User: A histidine on one strand of my target, an Imm33-like domain-containing protein, sits against a tryptophan, a phenylalanine and a valine of an antibody Fv. What does this site want from a binder?

Target: MSIELNQQECCEHYGAQYQPVEQAQLVTISKGIYEGVTPVEGVRYPSPEHMSGWWLTTDEYNGNIDSLVTVHFQHIIEKRPELALYMALPFGYRFNLGGETEHVWFDQEVANESI

Starting Fv: VH: EVQLVESGGGLVQPGGSLRLSCAASGFTFSDYWMNWVRQAPGKGLEWVGEIYPKEFGYTTHYAESVKGRFTISRDDSKNSLYLQMNSLKTEDTAVYYCARQAKDEDDPYKVIRSLDPWGQGTTVTVSS VL: DIVMTQTPLSLSVTPGQPASISCKSSQSGYKIFLQFFLNWVLQKPGQSPQRLIYEASKRASGVPDRFSGSGSGTDFTLKISRVEAEDVGVYYCMQALDDPTFGQGTKLEIK

Predicted structure:
Amino acid sequence: MSIELNQQECCEHYGAQYQPVEQAQLVTISKGIYEGVTPVEGVRYPSPEHMSGWWLTTDEYNGNIDSLVTVHFQHIIEKRPELALYMALPFGYRFNLGGETEHVWFDQEVANESI
Amino acid sequence: EVQLVESGGGLVQPGGSLRLSCAASGFTFSDYWMNWVRQAPGKGLEWVGEIYPKEFGYTTHYAESVKGRFTISRDDSKNSLYLQMNSLKTEDTAVYYCARQAKDEDDPYKVIRSLDPWGQGTTVTVSS
Amino acid sequence: DIVMTQTPLSLSVTPGQPASISCKSSQSGYKIFLQFFLNWVLQKPGQSPQRLIYEASKRASGVPDRFSGSGSGTDFTLKISRVEAEDVGVYYCMQALDDPTFGQGTKLEIK
Repeated sequence: MSIELNQQECCEHYGAQYQPVEQAQLVTISKGIYEGVTPVEGVRYPSPEHMSGWWLTTDEYNGNIDSLVTVHFQHIIEKRPELALYMALPFGYRFNLGGETEHVWFDQEVANESI
Repeated sequence: EVQLVESGGGLVQPGGSLRLSCAASGFTFSDYWMNWVRQAPGKGLEWVGEIYPKEFGYTTHYAESVKGRFTISRDDSKNSLYLQMNSLKTEDTAVYYCARQAKDEDDPYKVIRSLDPWGQGTTVTVSS
Repeated sequence: DIVMTQTPLSLSVTPGQPASISCKSSQSGYKIFLQFFLNWVLQKPGQSPQRLIYEASKRASGVPDRFSGSGSGTDFTLKISRVEAEDVGVYYCMQALDDPTFGQGTKLEIK
């Protein structure tokens, strides 16, 4: 089953529109994402077309925005496929995955943010 | 040494067509986003468009000023980038540069959306 | 399109003195992303453009450390701590957050 079908099932489960990320679209990530660190917080901000809007952070992120990097979504599929399954959720969605509790929710303030 | 060499510029009448080429060497051309940027005489730089590598489906994007008239293509087997310009206008008069989107030497996954290097340019003059 | 506005459009500087160029974006939304895609390009007289700064503050290979970039949000600055004769040319900021757009250029001359 393709990642697209699994993502569609995720969006259906949460009652959300399917808003896919193209492989070339950019994802902002912190230290720890490539290393497999958990838990991971994801937030999808409204963004221009070259950006997916997703920010993925671990507890190794120290809050310094200069420590973040952008990568193609293709590399998130390769390195963290379990996160990619949630990443077709539309702007405004957030998650915490891989911790003691897993939580996915819509945050209206994020959806309206012009960051 | 990474090099980009444009060619195909010349004098053309309004409404005419011209095809520019950019020969690339010194890097794996098929892995890189490529761009066209132009500079009208005495003016600043204006982005014309881009083309994605094969991995991302050769997708193209164009500045609004050239959309529908210009077509970017590439031939990875020839390490060549092309700009087909149709329905040329006098305001298309410019030096046309090809430019490569840079990559990070240390982190293969990190995206850098900057242009390095640039070619020497080829001059297009559209006059009646 | 995102409009990039440079000030000043022209500078005349005594050798050895500092210079500063401002670049401001029309984009009020998505501004946290802009610093990842903010570039400075130098075009010396009679030459093609060359990369100077990327990601707002990172110097391209071979660029002297007297050049520094800074800024965040919508406001960015290029500084030259001590201008030299070889620094003459036109400086452009460029955003690549969306389809790339350039500032108008700032011409730097020696006084």

Model: We can compare each candidate with the reference, the best design so far. All structures and effects on binding here are a prediction model's presumably reasonable guesses, not measurements. Numbering is sequential along each chain and follows no antibody scheme.

User: Heavy Tyr109, in CDR-H3, lies against target Tyr34, His75 and Lys79. Does the Y109S candidate bind more tightly or more loosely than the starting design?

Model: Far more loosely, by prediction. The model finds no pose it can trust, so the serine's contacts are unknown. Its short side chain probably cannot cover the surface that the ring spans.

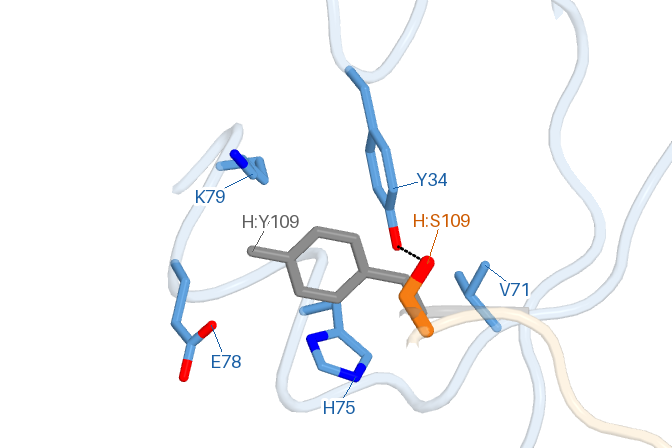
Heavy Y109S, with the old side chain gray, the new one orange, and target residues including Tyr34, His75 and Lys79 blue. Each close-up shows one of several predicted models, with close polar atoms joined by dashes; some don't hold up in repeat predictions, and the text doesn't count them.

User: Light Lys31, in CDR-L1, forms a backbone-to-backbone hydrogen bond with target Ile115. Is binding lower or higher after K31E?

Model: Higher, as computed, so this becomes the reference. The glutamate only grazes Ile115, but neighboring light Tyr30 now rests against that residue. The benefit may come from how the loop settles, since the glutamate's own contacts do not explain it.

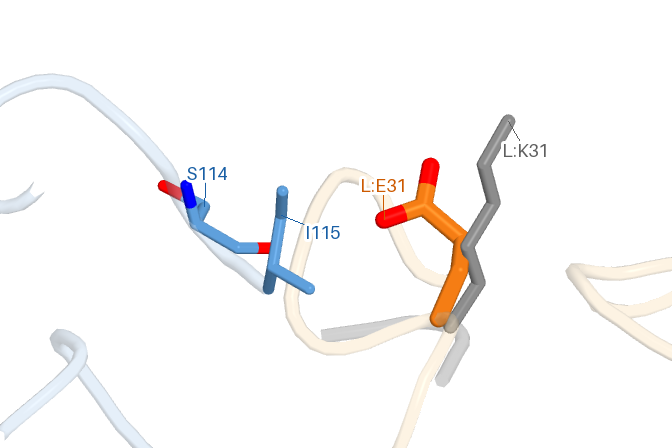
Light K31E with target Ser114 and Ile115.

User: Heavy Arg113, in CDR-H3, leans on target His50. Say whether R113W raises binding.

Model: It doesn't; it lowers predicted binding. The tryptophan finds no lasting partner on the target, and light Phe37 loses contact with target Thr70. A broad, rigid ring may fit poorly here and disturb nearby packing.

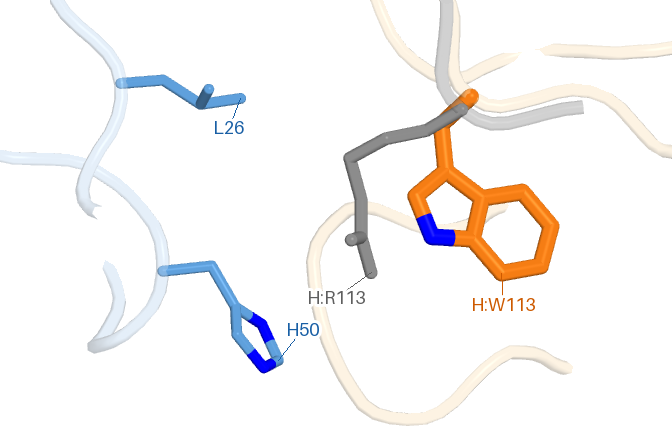
Heavy R113W with target Leu26 and His50.

User: Heavy Glu55, in CDR-H2, touches and hydrogen-bonds to Gln74 on a target helix. In what direction, if any, does E55L move binding?

Model: Downward, in the model. Leucine hardly reaches Gln74, and light Phe33 loses a contact with target Ile115. The likely cost is the hydrogen bond, which a hydrocarbon side chain cannot make.

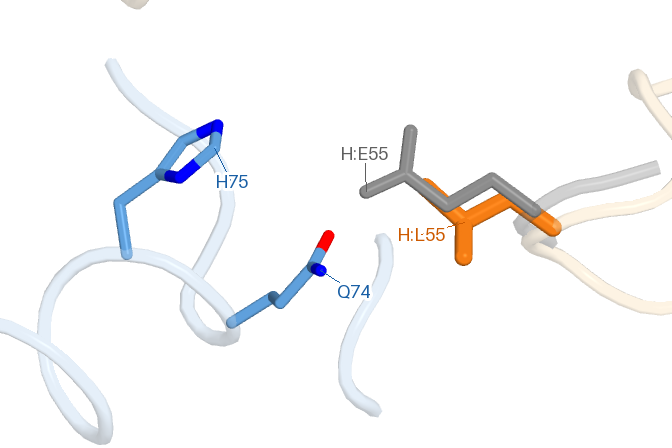
Heavy E55L with target Gln74 and His75.

User: Next door, heavy Phe56 nestles against target Gln23, Ala24, His72 and Gln74. Does F56L make the Fv a weaker binder?

Model: Yes, it is predicted to be much weaker. Leucine keeps Ala24 and His72 but loses both glutamines, and an added hydrogen bond from the heavy Val111 backbone to target Thr70 does not compensate. Hydrophobicity alone seems insufficient without the ring's flat face and reach.

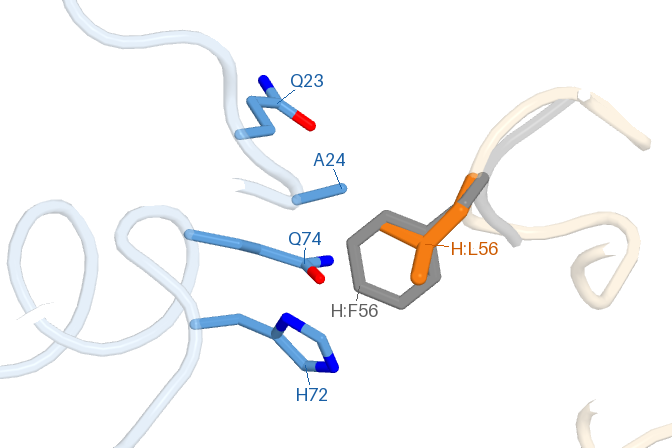
Heavy F56L with target Gln23, Ala24, His72 and Gln74.

User: Heavy Asp107, in CDR-H3, has no consistent contact with the target. Does D107Y bind more tightly or more loosely than the reference?

Model: Neither; it is expected to bind about as well, and the aspartate stays. Tyrosine brushes target Ile29, Tyr34 and Val69, while light Phe33 picks up target Ser47. Such glancing contacts probably bury too little surface to matter.

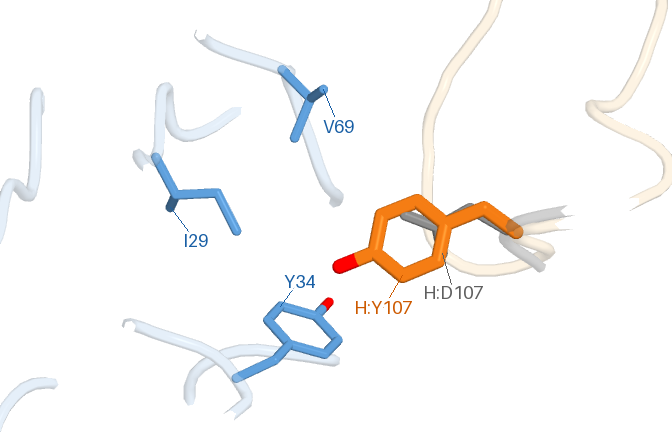
Heavy D107Y with target Ile29, Tyr34 and Val69.

User: Heavy Trp33, in CDR-H1, presses on the strand histidine, target His72. Is binding lower or higher after W33Y?

Model: Predicted binding is higher, and the mutation joins light K31E in the reference. Tyrosine hydrogen-bonds to His72. Elsewhere, heavy His61 gains a hydrogen bond to target Glu49, and heavy Val111 trades packing against target Thr70 for a hydrogen bond from its backbone. Light Phe33 gains target Tyr45, though it and light Tyr30 stop packing against target Ile115. Either the hydroxyl or the smaller ring could be responsible.

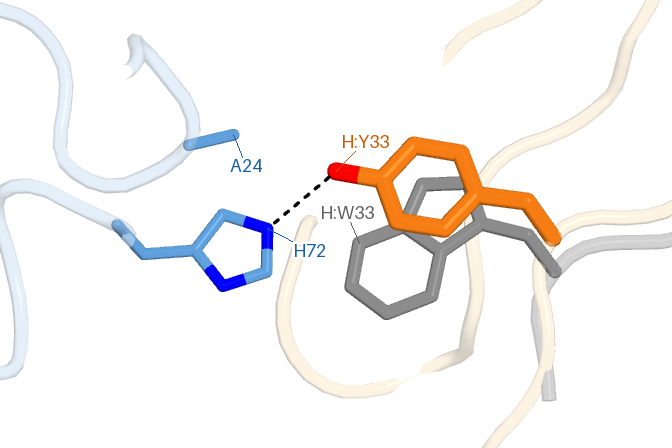
Heavy W33Y with target Ala24 and His72.

User: Heavy Y33F removes the hydroxyl that bonds to target His72. Say whether that raises binding.

Model: It doesn't; computed binding is flat, so tyrosine stays. Phenylalanine rests against His72, and the new hydrogen bonds from heavy His61 and Val111 disappear. Among other shifts, Val111 packs against target Thr70 again, and heavy Glu55 comes near the like-charged target Glu78. The tie suggests that the advantage over tryptophan lies more in ring size than in the hydroxyl.

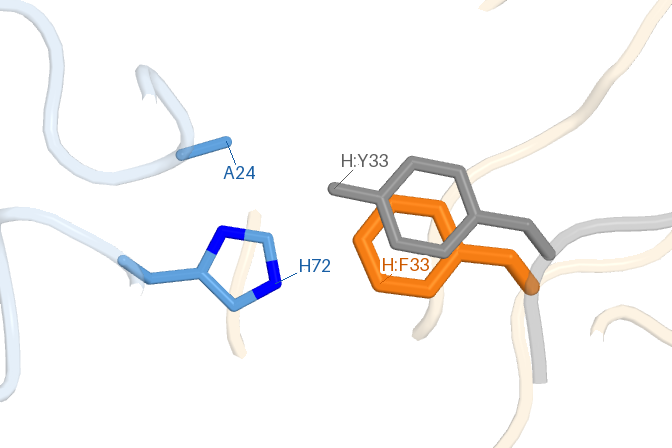
Heavy Y33F with target Ala24 and His72.

User: Light Tyr30, in CDR-L1, lies along a target loop at Pro46, Ser47 and Pro48. Which way, if any, does Y30W move binding?

Model: It stays put in the prediction, and the reference is unchanged. Tryptophan keeps Ser47 and Pro48 and exchanges Pro46 for target Ile115, while light Phe33 loses target Ser47 and Gly53. Aromatic rings generally sit well on proline, which may be why either serves.

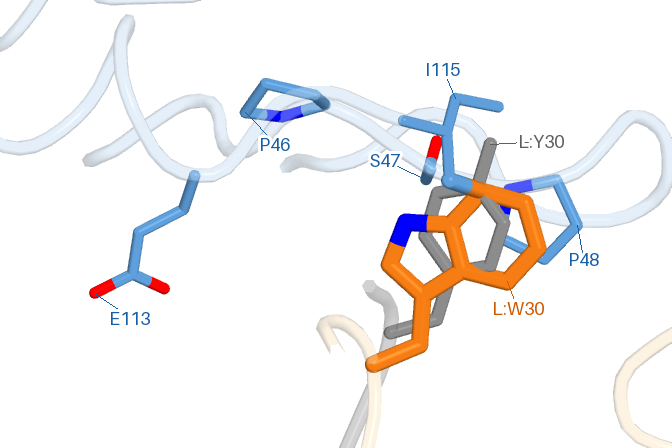
Light Y30W with target Pro46, Ser47, Pro48 and Ile115.

User: Back to heavy Tyr109, against target Tyr34, His75 and Lys79. Does Y109W make a weaker binder?

Model: Not weaker, just equivalent as modelled, so tyrosine remains. Tryptophan holds Tyr34 and His75 but gives up Lys79. Taken with the serine result, this suggests that a large ring across those two aromatic residues is what counts.

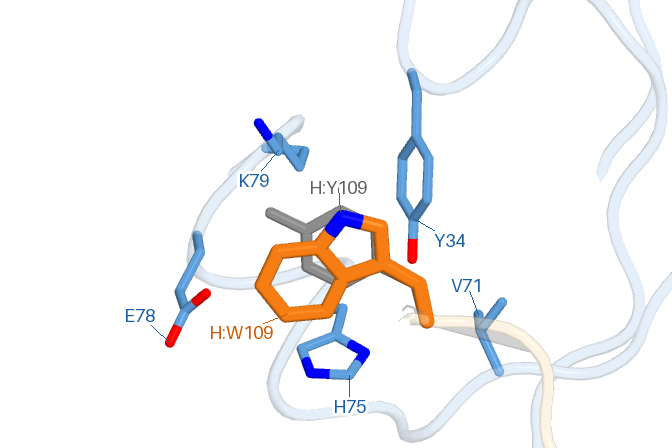
Heavy Y109W with target Tyr34, His75 and Lys79.

User: Heavy Glu55 still hydrogen-bonds to target Gln74. Does the E55T candidate bind more tightly or more loosely?

Model: Neither; predicted binding is about the same, and glutamate is retained. Threonine also hydrogen-bonds to Gln74. Since leucine does worse, the position appears to need a polar partner for that amide, with the negative charge optional.

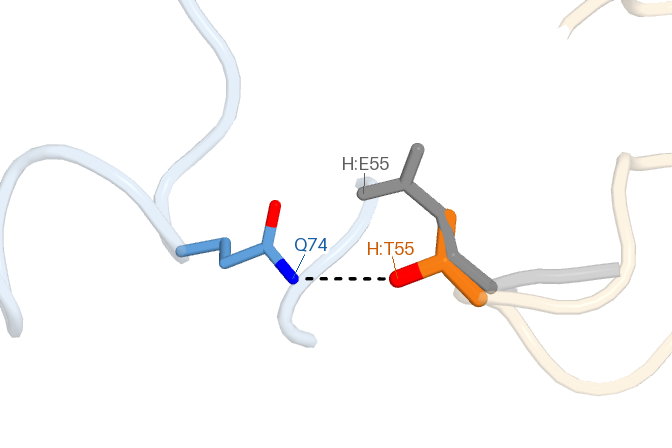
Heavy E55T with target Gln74.

User: Light Phe33, in CDR-L1, contacts target Tyr45, Ser47, Met51, Gly53 and Trp55. Is binding lower or higher after F33M?

Model: Higher, the model predicts, and the mutation is carried forward. Methionine keeps Met51 and Trp55, drops the others, and meets target Ile115 through both packing and a backbone-to-backbone hydrogen bond. Light Tyr30 shifts from target Pro46 to Ser114 and Ile115, light Ile32 swaps target Tyr45 for Ile65, and light Gln35 loses its hydrogen bond to target Asp66. A flexible hydrophobic side chain may let the loop fit the target's C-terminal end more closely.

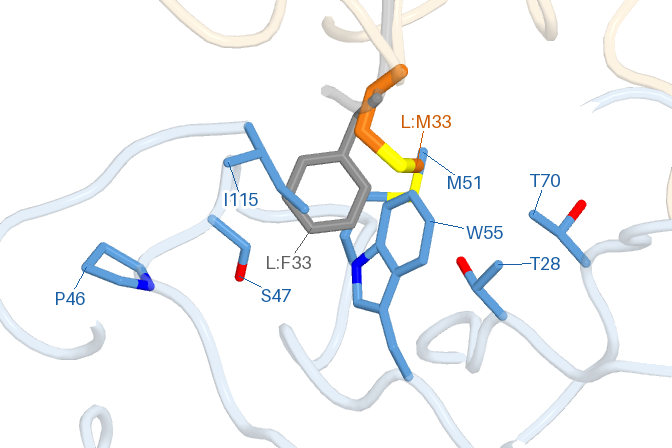
Light F33M with target Ser47, Met51, Trp55 and Ile115.

User: Heavy Phe56 still covers target Gln23, Ala24, His72 and Gln74. Say whether F56K raises binding.

Model: It doesn't; it lowers computed binding sharply. Lysine touches Ala24 and His72 and hydrogen-bonds to Gln74, but loses Gln23. Heavy Glu55 loses its own bond to Gln74, while light Tyr30 regains target Pro46. As with leucine, the missing aromatic face is the likely cause.

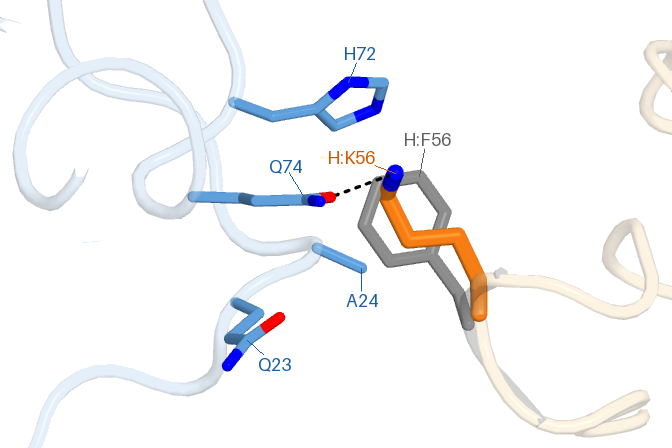
Heavy F56K with target Gln23, Ala24, His72 and Gln74.

User: Heavy Arg113 remains against target His50. In what direction, if any, does R113V move binding?

Model: No direction; expected binding holds level, and arginine stays. Valine just skims target Leu26. Target His50 loses a hydrogen bond from heavy Glu50 and gains one from the light Leu97 backbone. Arginine thus looks dispensable, and tryptophan's trouble is more plausibly its bulk.

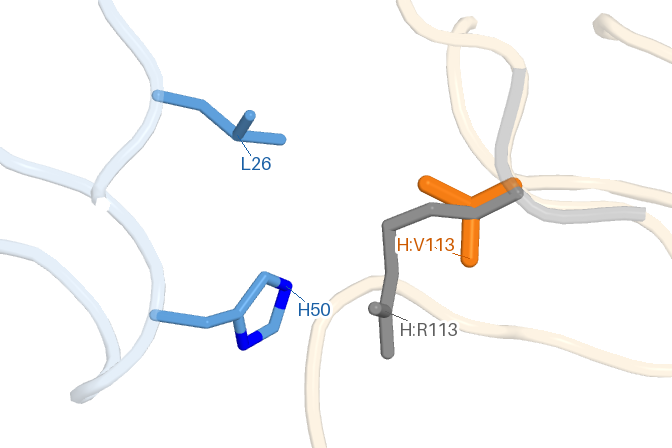
Heavy R113V with target Leu26 and His50.

User: Heavy Asp107 still has no stable partner on the target. Does D107I weaken binding?

Model: No, the two are predicted to be equivalent, so the reference stands. Isoleucine finds no lasting contact either, although heavy Tyr109 gains target Val71. As with tyrosine here, the side chain seems too peripheral to contribute much.

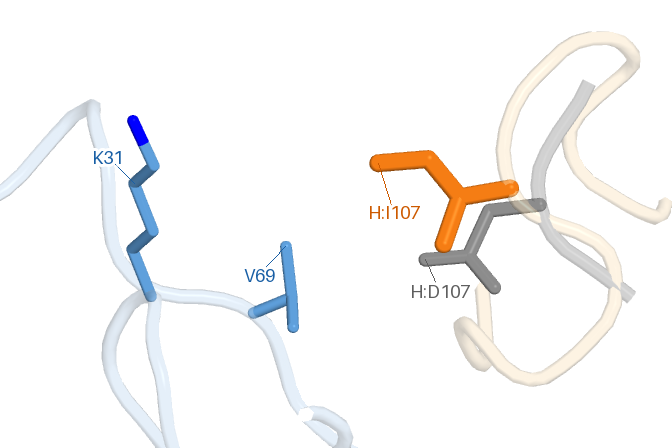
Heavy D107I with target Lys31 and Val69.

User: Which candidate ranks best overall?

Model: The one with heavy W33Y + light K31E + light F33M. It is predicted to bind far better than the starting Fv, and its interface is modelled with confidence.

Its sequence: VH: EVQLVESGGGLVQPGGSLRLSCAASGFTFSDYYMNWVRQAPGKGLEWVGEIYPKEFGYTTHYAESVKGRFTISRDDSKNSLYLQMNSLKTEDTAVYYCARQAKDEDDPYKVIRSLDPWGQGTTVTVSS VL: DIVMTQTPLSLSVTPGQPASISCKSSQSGYEIMLQFFLNWVLQKPGQSPQRLIYEASKRASGVPDRFSGSGSGTDFTLKISRVEAEDVGVYYCMQALDDPTFGQGTKLEIK

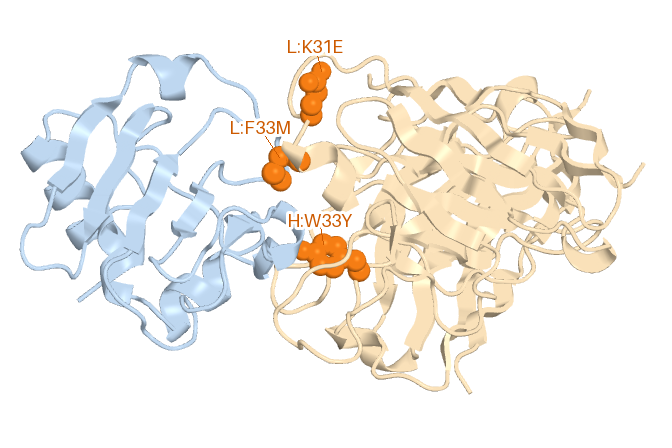
The whole final complex, with the target pale blue, the Fv pale orange, and the side chains from heavy W33Y + light K31E + light F33M as orange spheres.

User: So what does this target want from a binder?

Model: The predictions favor aromatic rings at two heavy positions above all: phenylalanine at 56, spanning target Gln23, Ala24, His72 and Gln74, and tyrosine or tryptophan at 109, across target Tyr34 and His75. They prefer tyrosine or phenylalanine at heavy 33 against target His72, and a hydrogen-bonding side chain at heavy 55 for target Gln74.

On the light chain, they favor methionine over phenylalanine at 33, against target Met51, Trp55 and Ile115, and glutamate over lysine at 31, with tyrosine or tryptophan at 30. Heavy Val111 and light Ile32, Phe36 and Phe37 supply further hydrophobic contacts, though no candidate tests them.

The predictions argue most strongly against serine at heavy 109 and leucine or lysine at heavy 56. They also disfavor leucine at heavy 55 and tryptophan at heavy 33 or 113, and they offer no reward for extra hydrophobic bulk at heavy 107.